The target is alpha-xenorhabdolysin family binary toxin subunit B from Yersinia proxima, possibly a single domain of it.

Target sequence: MAGINTFPCSCLNYPDINIKTFSQGVKDIFRLAQVKTAGAEALQEKALRVSFYSQRLDIIVRESLSTLQAKLKNTLALTYFTNLDEIDETLISHDIDEESKTEMCKERVNLINSLGNDIAQLKKLFIEKTELLDKSASSLHNVVIIEGIDAILQTEKLRRKQLTKDITAKKLNNQMDIASPRLTELNRQLEQSEKLISGVNVIIKITQEKSAVVAEAEKLSRAWHQFINEMTALQGTVVSEVGLSKPLLKQLSYLESLIKQFTQR

Starting minibinder: MSADEVVAEIYKVLVEYDALKDTEDLEELKERSIKKLLEIRKNAPEELKEALKELFIILISDIQSGKFNPDNNIKLLVRYWIKVQ

The two are predicted to dock like this:
């Protein structure tokens, strides 16, 4: 039966989104961005920019899920689906006269036309929210942090190691003057090095969390692109297919699962 | 309310404004966001009210005029955050 249900998208599973990874990633980025970093204003600005766009993405995802769920529920709750099923059951029964049968067929056509308009409105809303999601994920993805940060970290670790050796050597060679100006300066440089290493590690962690958050958002984008394709196919075949609510219920179940996961600890 | 807490509240308003400006009635969102910024300033400690006065003026003006730019306005927020430490 290749000509019936020839649209494979209605049978495809949506991507499995890890909401915990997304939500925890956004929270961790914010927590890390509030840690003071060595190197001052420029590093702090970049960390907060990553946090800004990650929290912006979180808001957009949550608001989009809520809006799309509400629209999908309203579309499914319209009497069109209930009335179509009742009309089809009566027409199959063969116990009605021709005048009643003709009137029910006219009503069926009117309901299908109204459903087609509602499907088009639903598709338009999904397109709008998917474009917003894609823009927001791209803005987060494109925040430039620090090129070559792993090399910077390794260089500073070597400097810390050398400072530690120099301090030890100085203490062994000058046991009577622990507070000497040279030893004080070496300890100051070691402290600065340890702060820089700590700050660079914070930036490395923020970069990793950013990538994880973007990856989960891109999965949601793929799910909504798939649904938009399914709605486009429905617009082409709505009159010819009984039980046209199946892909709508599948997406509703998906959205409800994601929303529920946001409220879990 | 500490300086970190005041800055965090300002930051939340800016994030929400930028996230919703394309999906809601923009003039209503501007009014709501500006009211939130004014409430944060009102509730801030007196020394922070003076130290952050110019920050609030610039942010409110940028939202009202439609000139809000996250990249520039985050730089400004960080500058004042460091200053009030």
């Amino acid at each position: 039966m290749a000509g019936i249900n020839t649209f494979p998208c209605s049978c495809l599973n949506y991507p499995d989104i890890n909401i915990k990874t997304f939500s925890q990633g956004v929270k961790d980025i914010f927590r890390l961005a509030q840690v003071k970093t060595a190197g001052a204003e420029a590093l702090q600005e970049k960390a907060l920019r990553v946090s800004f766009y990650s929290q912006r993405l979180d808001i957009i995802v949550r608001e989009s899920l809520s809006t799309l769920q509400a629209k999908l529920k309203n579309t499914l709750a319209l009497t069109y689906f209930t009335n179509l099923d009742e009309i089809d059951e009566t027409l199959i029964s063969h116990d009605i006269d021709e005048e009643s049968k003709t009137e029910m067929c006219k009503e069926r056509v009117n309901l299908i036309n109204s459903l087609g308009n509602d499907i088009a409105q639903l598709k338009k809303l999904f397109i709008e929210k998917t474009e917003l999601l894609d823009k927001s994920a791209s803005s987060l993805h494109n925040v430039v942090i620090i090129e070559g940060i792993d090399a910077i970290l390794q260089t500073e670790k070597l400097r810390r190691k050398q400072l530690t050796k120099d301090i030890t050597a100085k203490k062994l060679n000058n046991q009577m003057d622990i507070a000497s100006p040279r030893l004080t300066e070496l300890n100051r440089q070691l402290e600065q090095s340890e702060k820089l290493i700590s700050g660079v590690n914070v930036i490395i962690k923020i970069t990793q969390e950013k990538s994880a958050v973007v990856a989960e958002a891109e999965k949601l984008s793929r799910a909504w692109h798939q649904f938009i394709n399914e709605m486009t196919a429905l617009q082409g075949t709505v009159v010819s297919e009984v039980g046209l609510s199946k892909p709508l219920l599948k997406q509703l179940s998906y959205l409800e699962s994601l929303i529920k996961q946001f409220t879990q600890r | 309310m500490s300086a970190d807490e005041v800055v965090a509240e300002i930051y939340k308003v800016l994030v929400e404004y930028d996230a919703l400006k394309d999906t809601e009635d923009l003039e209503e969102l501007k009014e709501r966001s500006i009211k939130k910024l004014l409430e944060i300033r009102k509730n801030a400690p007196e020394e922070l009210k003076e130290a952050l006065k110019e920050l609030f003026i610039i942010l409110i003006s940028d939202i009202q005029s439609g000139k809000f730019n996250p990249d520039n306005n985050i730089k400004l927020l960080v500058r004042y955050w460091i200053k009030v430490q």

Every structure and binding outcome here is a computational prediction, and none comes from an assay.

The first mutant is V15→N/F68→W. Binder V15 packs on target F52, Q55 and R56, and binder F68 also lies against target F52. In summary, the prediction is a setback from the starting design, which remains the baseline. The mutant has no reliable pose. A polar amide or a larger ring may disturb the nonpolar packing around target F52, but the two effects cannot be separated.

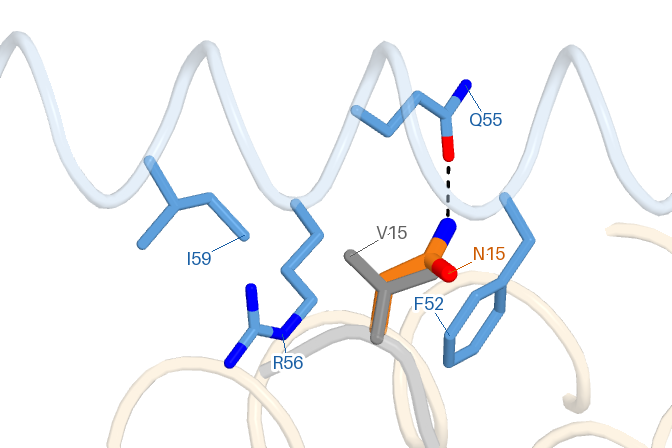
V15→N near target F52, Q55, R56 and I59, with the old side chain gray, the new one orange and target residues blue. Each close-up shows one of several predicted models, with close polar atoms joined by dashes; the discussion ignores those that don't recur across predictions.

In D18→W/D71→E, binder D18 starts out against target F52 and salt-bridged to R56, while binder D71 pairs with target R49 and hydrogen-bonds to Y53. These substitutions make the binder's predicted binding about the same, and neither is kept. W18 packs on target F52 and R56, E71 only grazes target E45 and R49, and binder V15 loses target R56. The indole's packing may offset the missing salt bridges, or those bridges may contribute little.

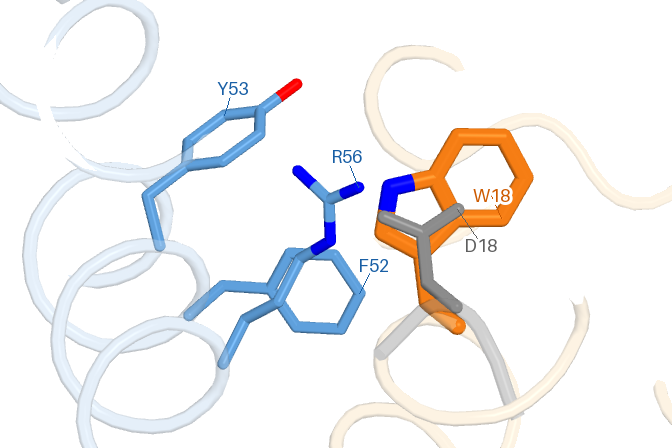
D18→W beside target F52, Y53 and R56.

T23→L/L52→F changes a binder loop residue that brushes target K129 and L132, and a helix 3 residue with no stable target contact. The variant is predicted to associate far more readily than the baseline, and replaces it. L23 packs on target E63 and L132, while the binder's new F52 stays out of the interface. Leucine's longer nonpolar reach is a plausible cause, though an indirect effect from helix 3 is possible.

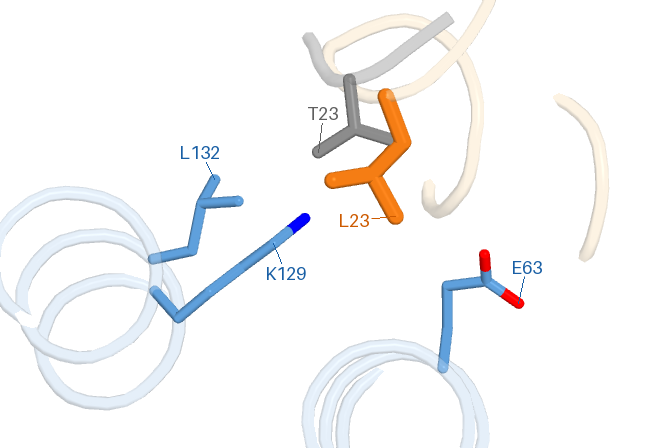
T23→L with target E63, K129 and L132.

Modeled next is L20→H/I74→Y, where binder L20 skims target I59 and binder I74, in helix 4, rests on target L48 and F52. It appears to impair predicted binding severely and is dropped. H20 makes only glancing contact with target I59 and E63. Y74 packs on target E45, L48 and R49 and hydrogen-bonds to the backbone of the latter two, but binder I74's and F68's contacts with target F52 are gone, as is binder V78's with target Q44. The ring may be displacing better packing.

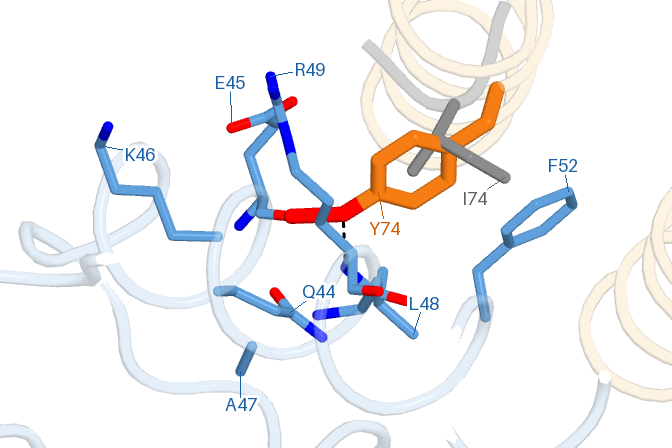
I74→Y among target E45, L48, R49 and F52.

I58→E/P70→E replaces binder I58, which has no lasting target contact, and binder P70, which sits on target F52 and Y53. Against the baseline, computed binding is much weaker, so both are discarded. E70 retains target F52 and hydrogen-bonds to Y53, while E58 stays off the target. Binder D4, L23 and F68 lose target K36, E63 and F52, respectively. Charge may suit this aromatic patch poorly, and E58 may also unsettle the binder's fold.

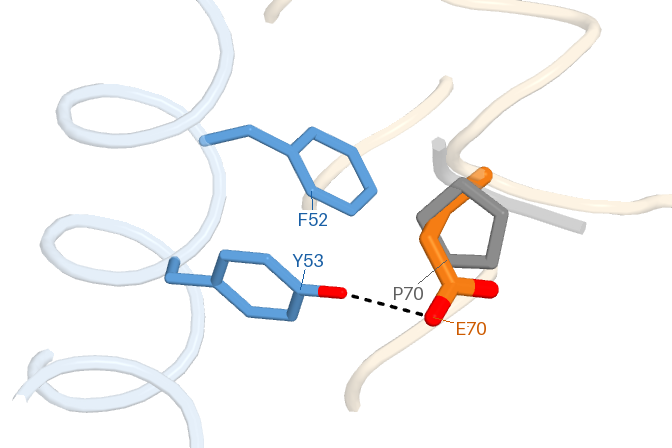
P70→E next to target F52 and Y53.

Consider I82→N, at a binder helix 4 position that packs on target E41. Relative to the baseline, predicted affinity is raised, and N82 is carried forward. It touches target E41 and Q44 only lightly. Binder L20 gains target I59, binder V78 trades target Q44 and E45 for E41, and binder D18 loses its packing on target R56. An amide probably suits these polar neighbors better than isoleucine does.

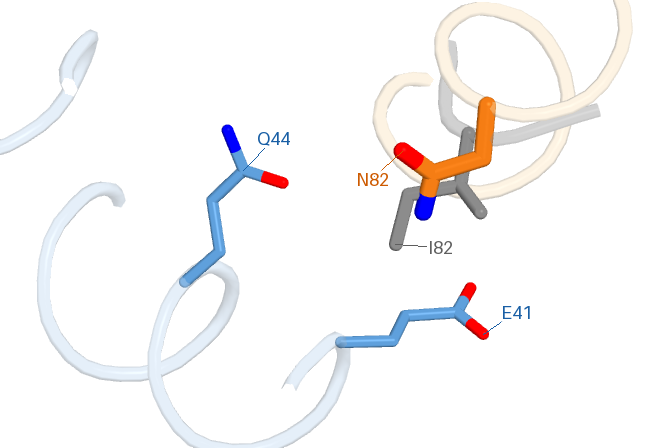
I82→N with target E41 and Q44.

L20→M alters the binder leucine now resting on target I59. The prediction amounts to a neutral change, and L20 stays. M20 packs on target E63 instead, apparently exchanging one contact for another of similar worth.

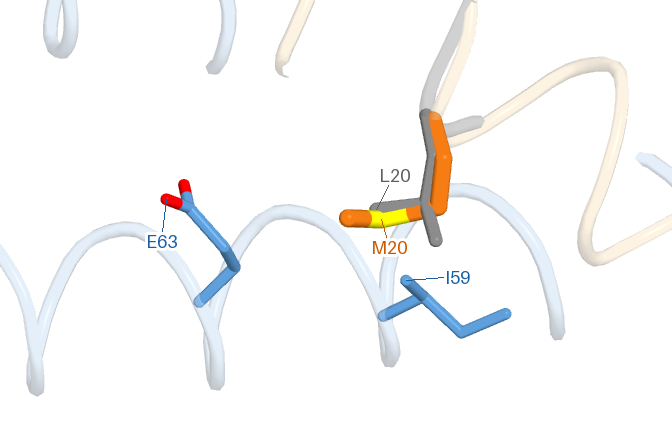
L20→M near target I59 and E63.

In A19→I/K75→T, binder A19 lies against target R56 and I59, and binder K75 against target E45. The pair makes the binder bind far worse in the model and is not retained. No dependable complex emerges. Isoleucine may crowd the space that a methyl fills, while threonine gives up a positive charge beside a glutamate.

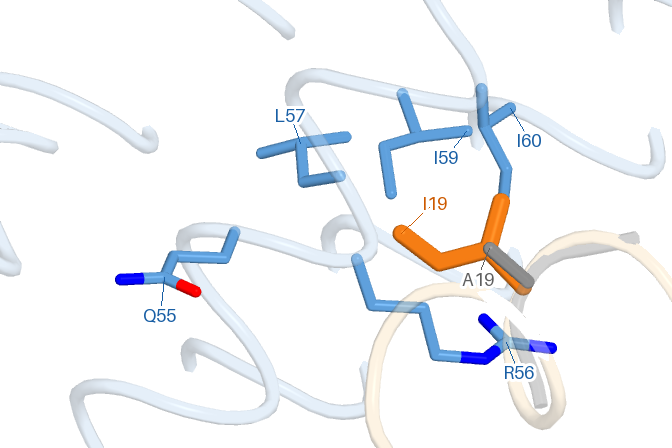
A19→I laid onto the earlier design's pose, with target R56, I59 and I60.

V78→F enlarges a binder helix 4 residue that contacts target E41. This variant is expected to associate much less readily, leaving the baseline unchanged. F78 spreads over target E41, Q44, E45 and L48, but binder W81 loses target Q44. Despite its wider contact, the ring probably fits this largely polar stretch badly.

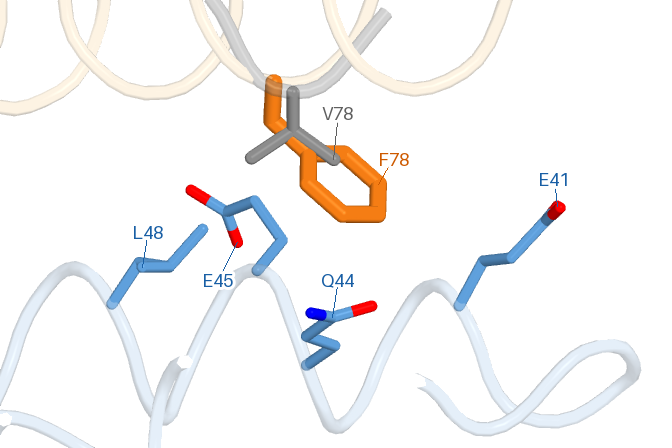
V78→F among target E41, Q44, E45 and L48.

A19→I is also modeled alone, replacing the binder methyl that faces target R56 and I59. It appears to damage predicted binding heavily, and A19 stays. Again the pose is uncertain. This substitution suffices without K75→T, which suggests there is little room for a branched side chain here.

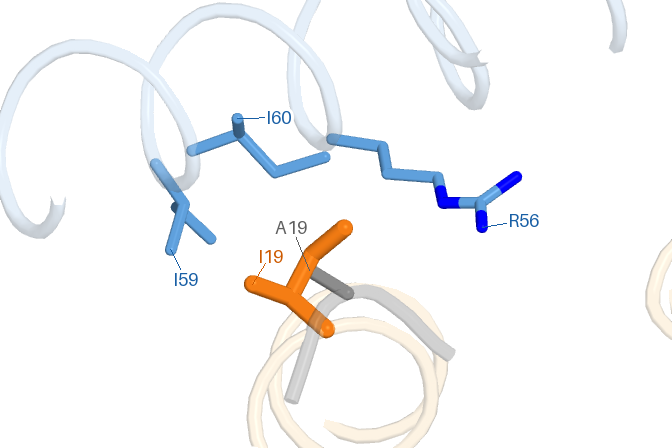
A19→I beside target R56, I59 and I60.

P70→L changes the proline in binder helix 4 that packs on target F52. Versus the baseline, predicted binding is far weaker, and proline is kept. The model cannot place the mutant with confidence. Since leucine is nonpolar too, proline's compact ring or its backbone restraint probably matters.

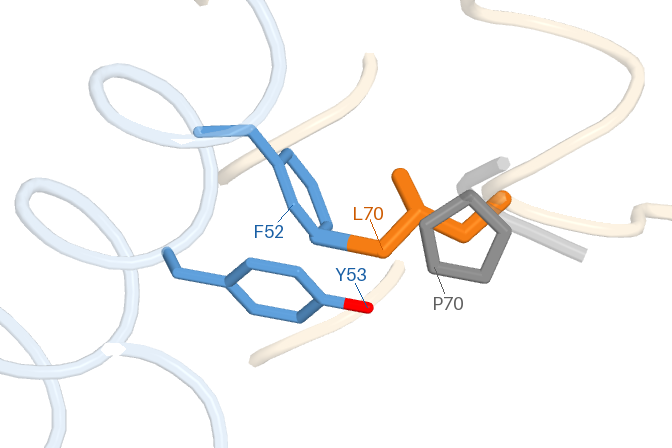
P70→L with target F52 and Y53.

Consider P70→F/Q85→F, with binder P70 on target F52 and the binder's terminal Q85 on target K36. Computed affinity is sharply lowered, and neither substitution is adopted. There is no trustworthy pose. Losing proline could account for this, as with the other substitutions at that position, so the effect of F85 is unknown.

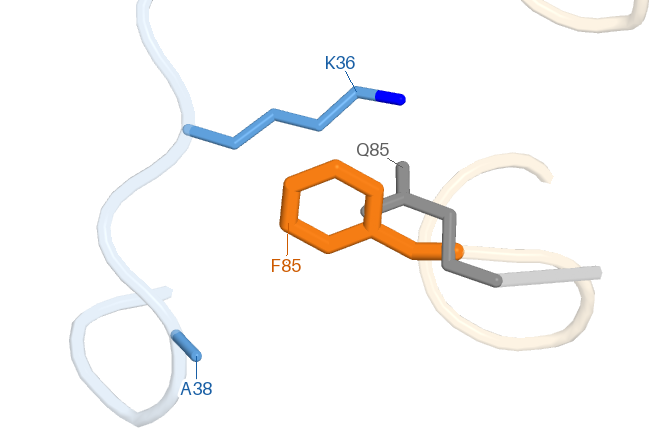
Q85→F laid onto the earlier design's pose, near target K36 and A38.

In Y11→F/E24→Q, binder Y11 of helix 1 packs on target F30, L48, S51 and F52, hydrogen-bonding to S51 and to the backbone of L48 and F52. Binder loop residue E24 has no persistent target contact. The predicted result is an improvement, and this mutant becomes the baseline. F11 keeps all four packing partners and adds target Q55 without the hydrogen bonds, while Q24 remains off the target. This mostly nonpolar site may not repay the cost of burying a hydroxyl, although removing the charge at binder position 24 could also contribute.

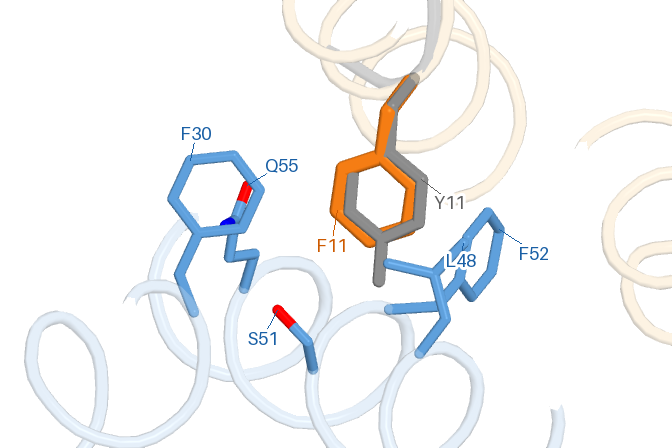
Y11→F among target F30, L48, S51, F52 and Q55.

A19→L/N82→K replaces the binder alanine on target R56 and I59, and the binder asparagine that now hydrogen-bonds to target Q44. Together they make predicted binding much worse, and both are set aside. L19 reaches target I60 as well, and K82 packs on target E41 without the hydrogen bond to Q44. Binder L20 and F68 lose target I59 and F52, respectively. Extra bulk at binder position 19 may push the helices apart, though K82 may share the blame.

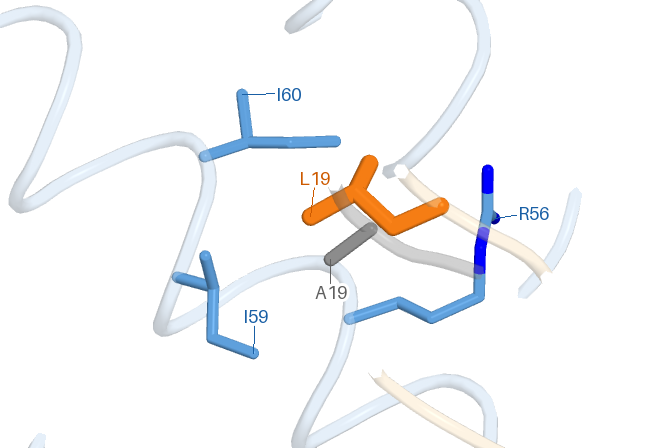
A19→L with target R56, I59 and I60.

A19→Y/I74→F puts rings in place of binder A19, on target R56 and I59, and binder I74, on target L48, R49 and F52. The variant is predicted to associate far less readily, so the baseline stands. It has no convincing pose. Crowding at either position would fit the earlier mutants.

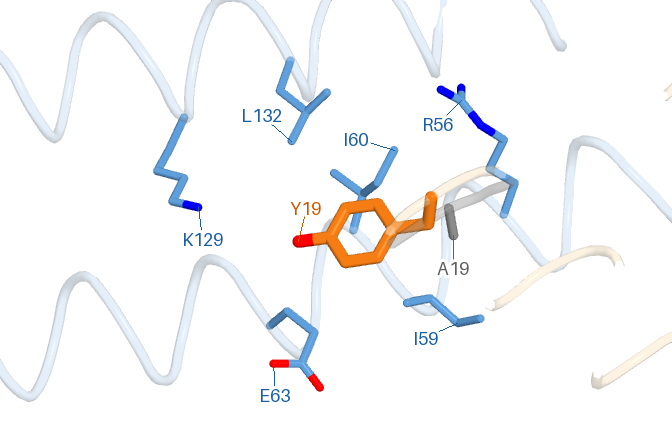
A19→Y near target R56, I59, I60, E63, K129 and L132.

The best design carries Y11→F/T23→L/E24→Q/L52→F/I82→N. It is predicted to bind far better than the starting design, with a confidently modeled interface.

Final sequence: MSADEVVAEIFKVLVEYDALKDLQDLEELKERSIKKLLEIRKNAPEELKEAFKELFIILISDIQSGKFNPDNNIKLLVRYWNKVQ

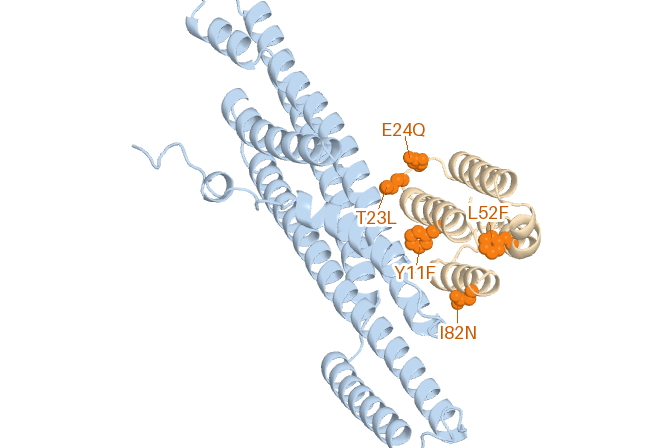
The final complex, with the target pale blue, the binder pale orange and side chains that differ from the start shown as orange spheres.

The predictions favor close nonpolar packing around target L48 and F52, supplied by binder F11, V15, F68, P70 and I74. They also favor a small alanine at binder position 19 against target R56 and I59, and proline at 70. Leucine at binder position 23, reaching target E63 and L132, and phenylalanine at 11 both look useful, though each arrived with a second substitution. Near target E41 and Q44, the preference is for compact valine at binder position 78 and polar asparagine at 82.

Binder position 20 accepts leucine or methionine, and the salt bridges from binder D18 and D71 to target R56 and R49 appear replaceable, at least by the pair tried. The predictions argue against bulk at binder position 19, replacing P70, and an aromatic ring at 78 and probably 74, even when the larger side chain touches more of the target.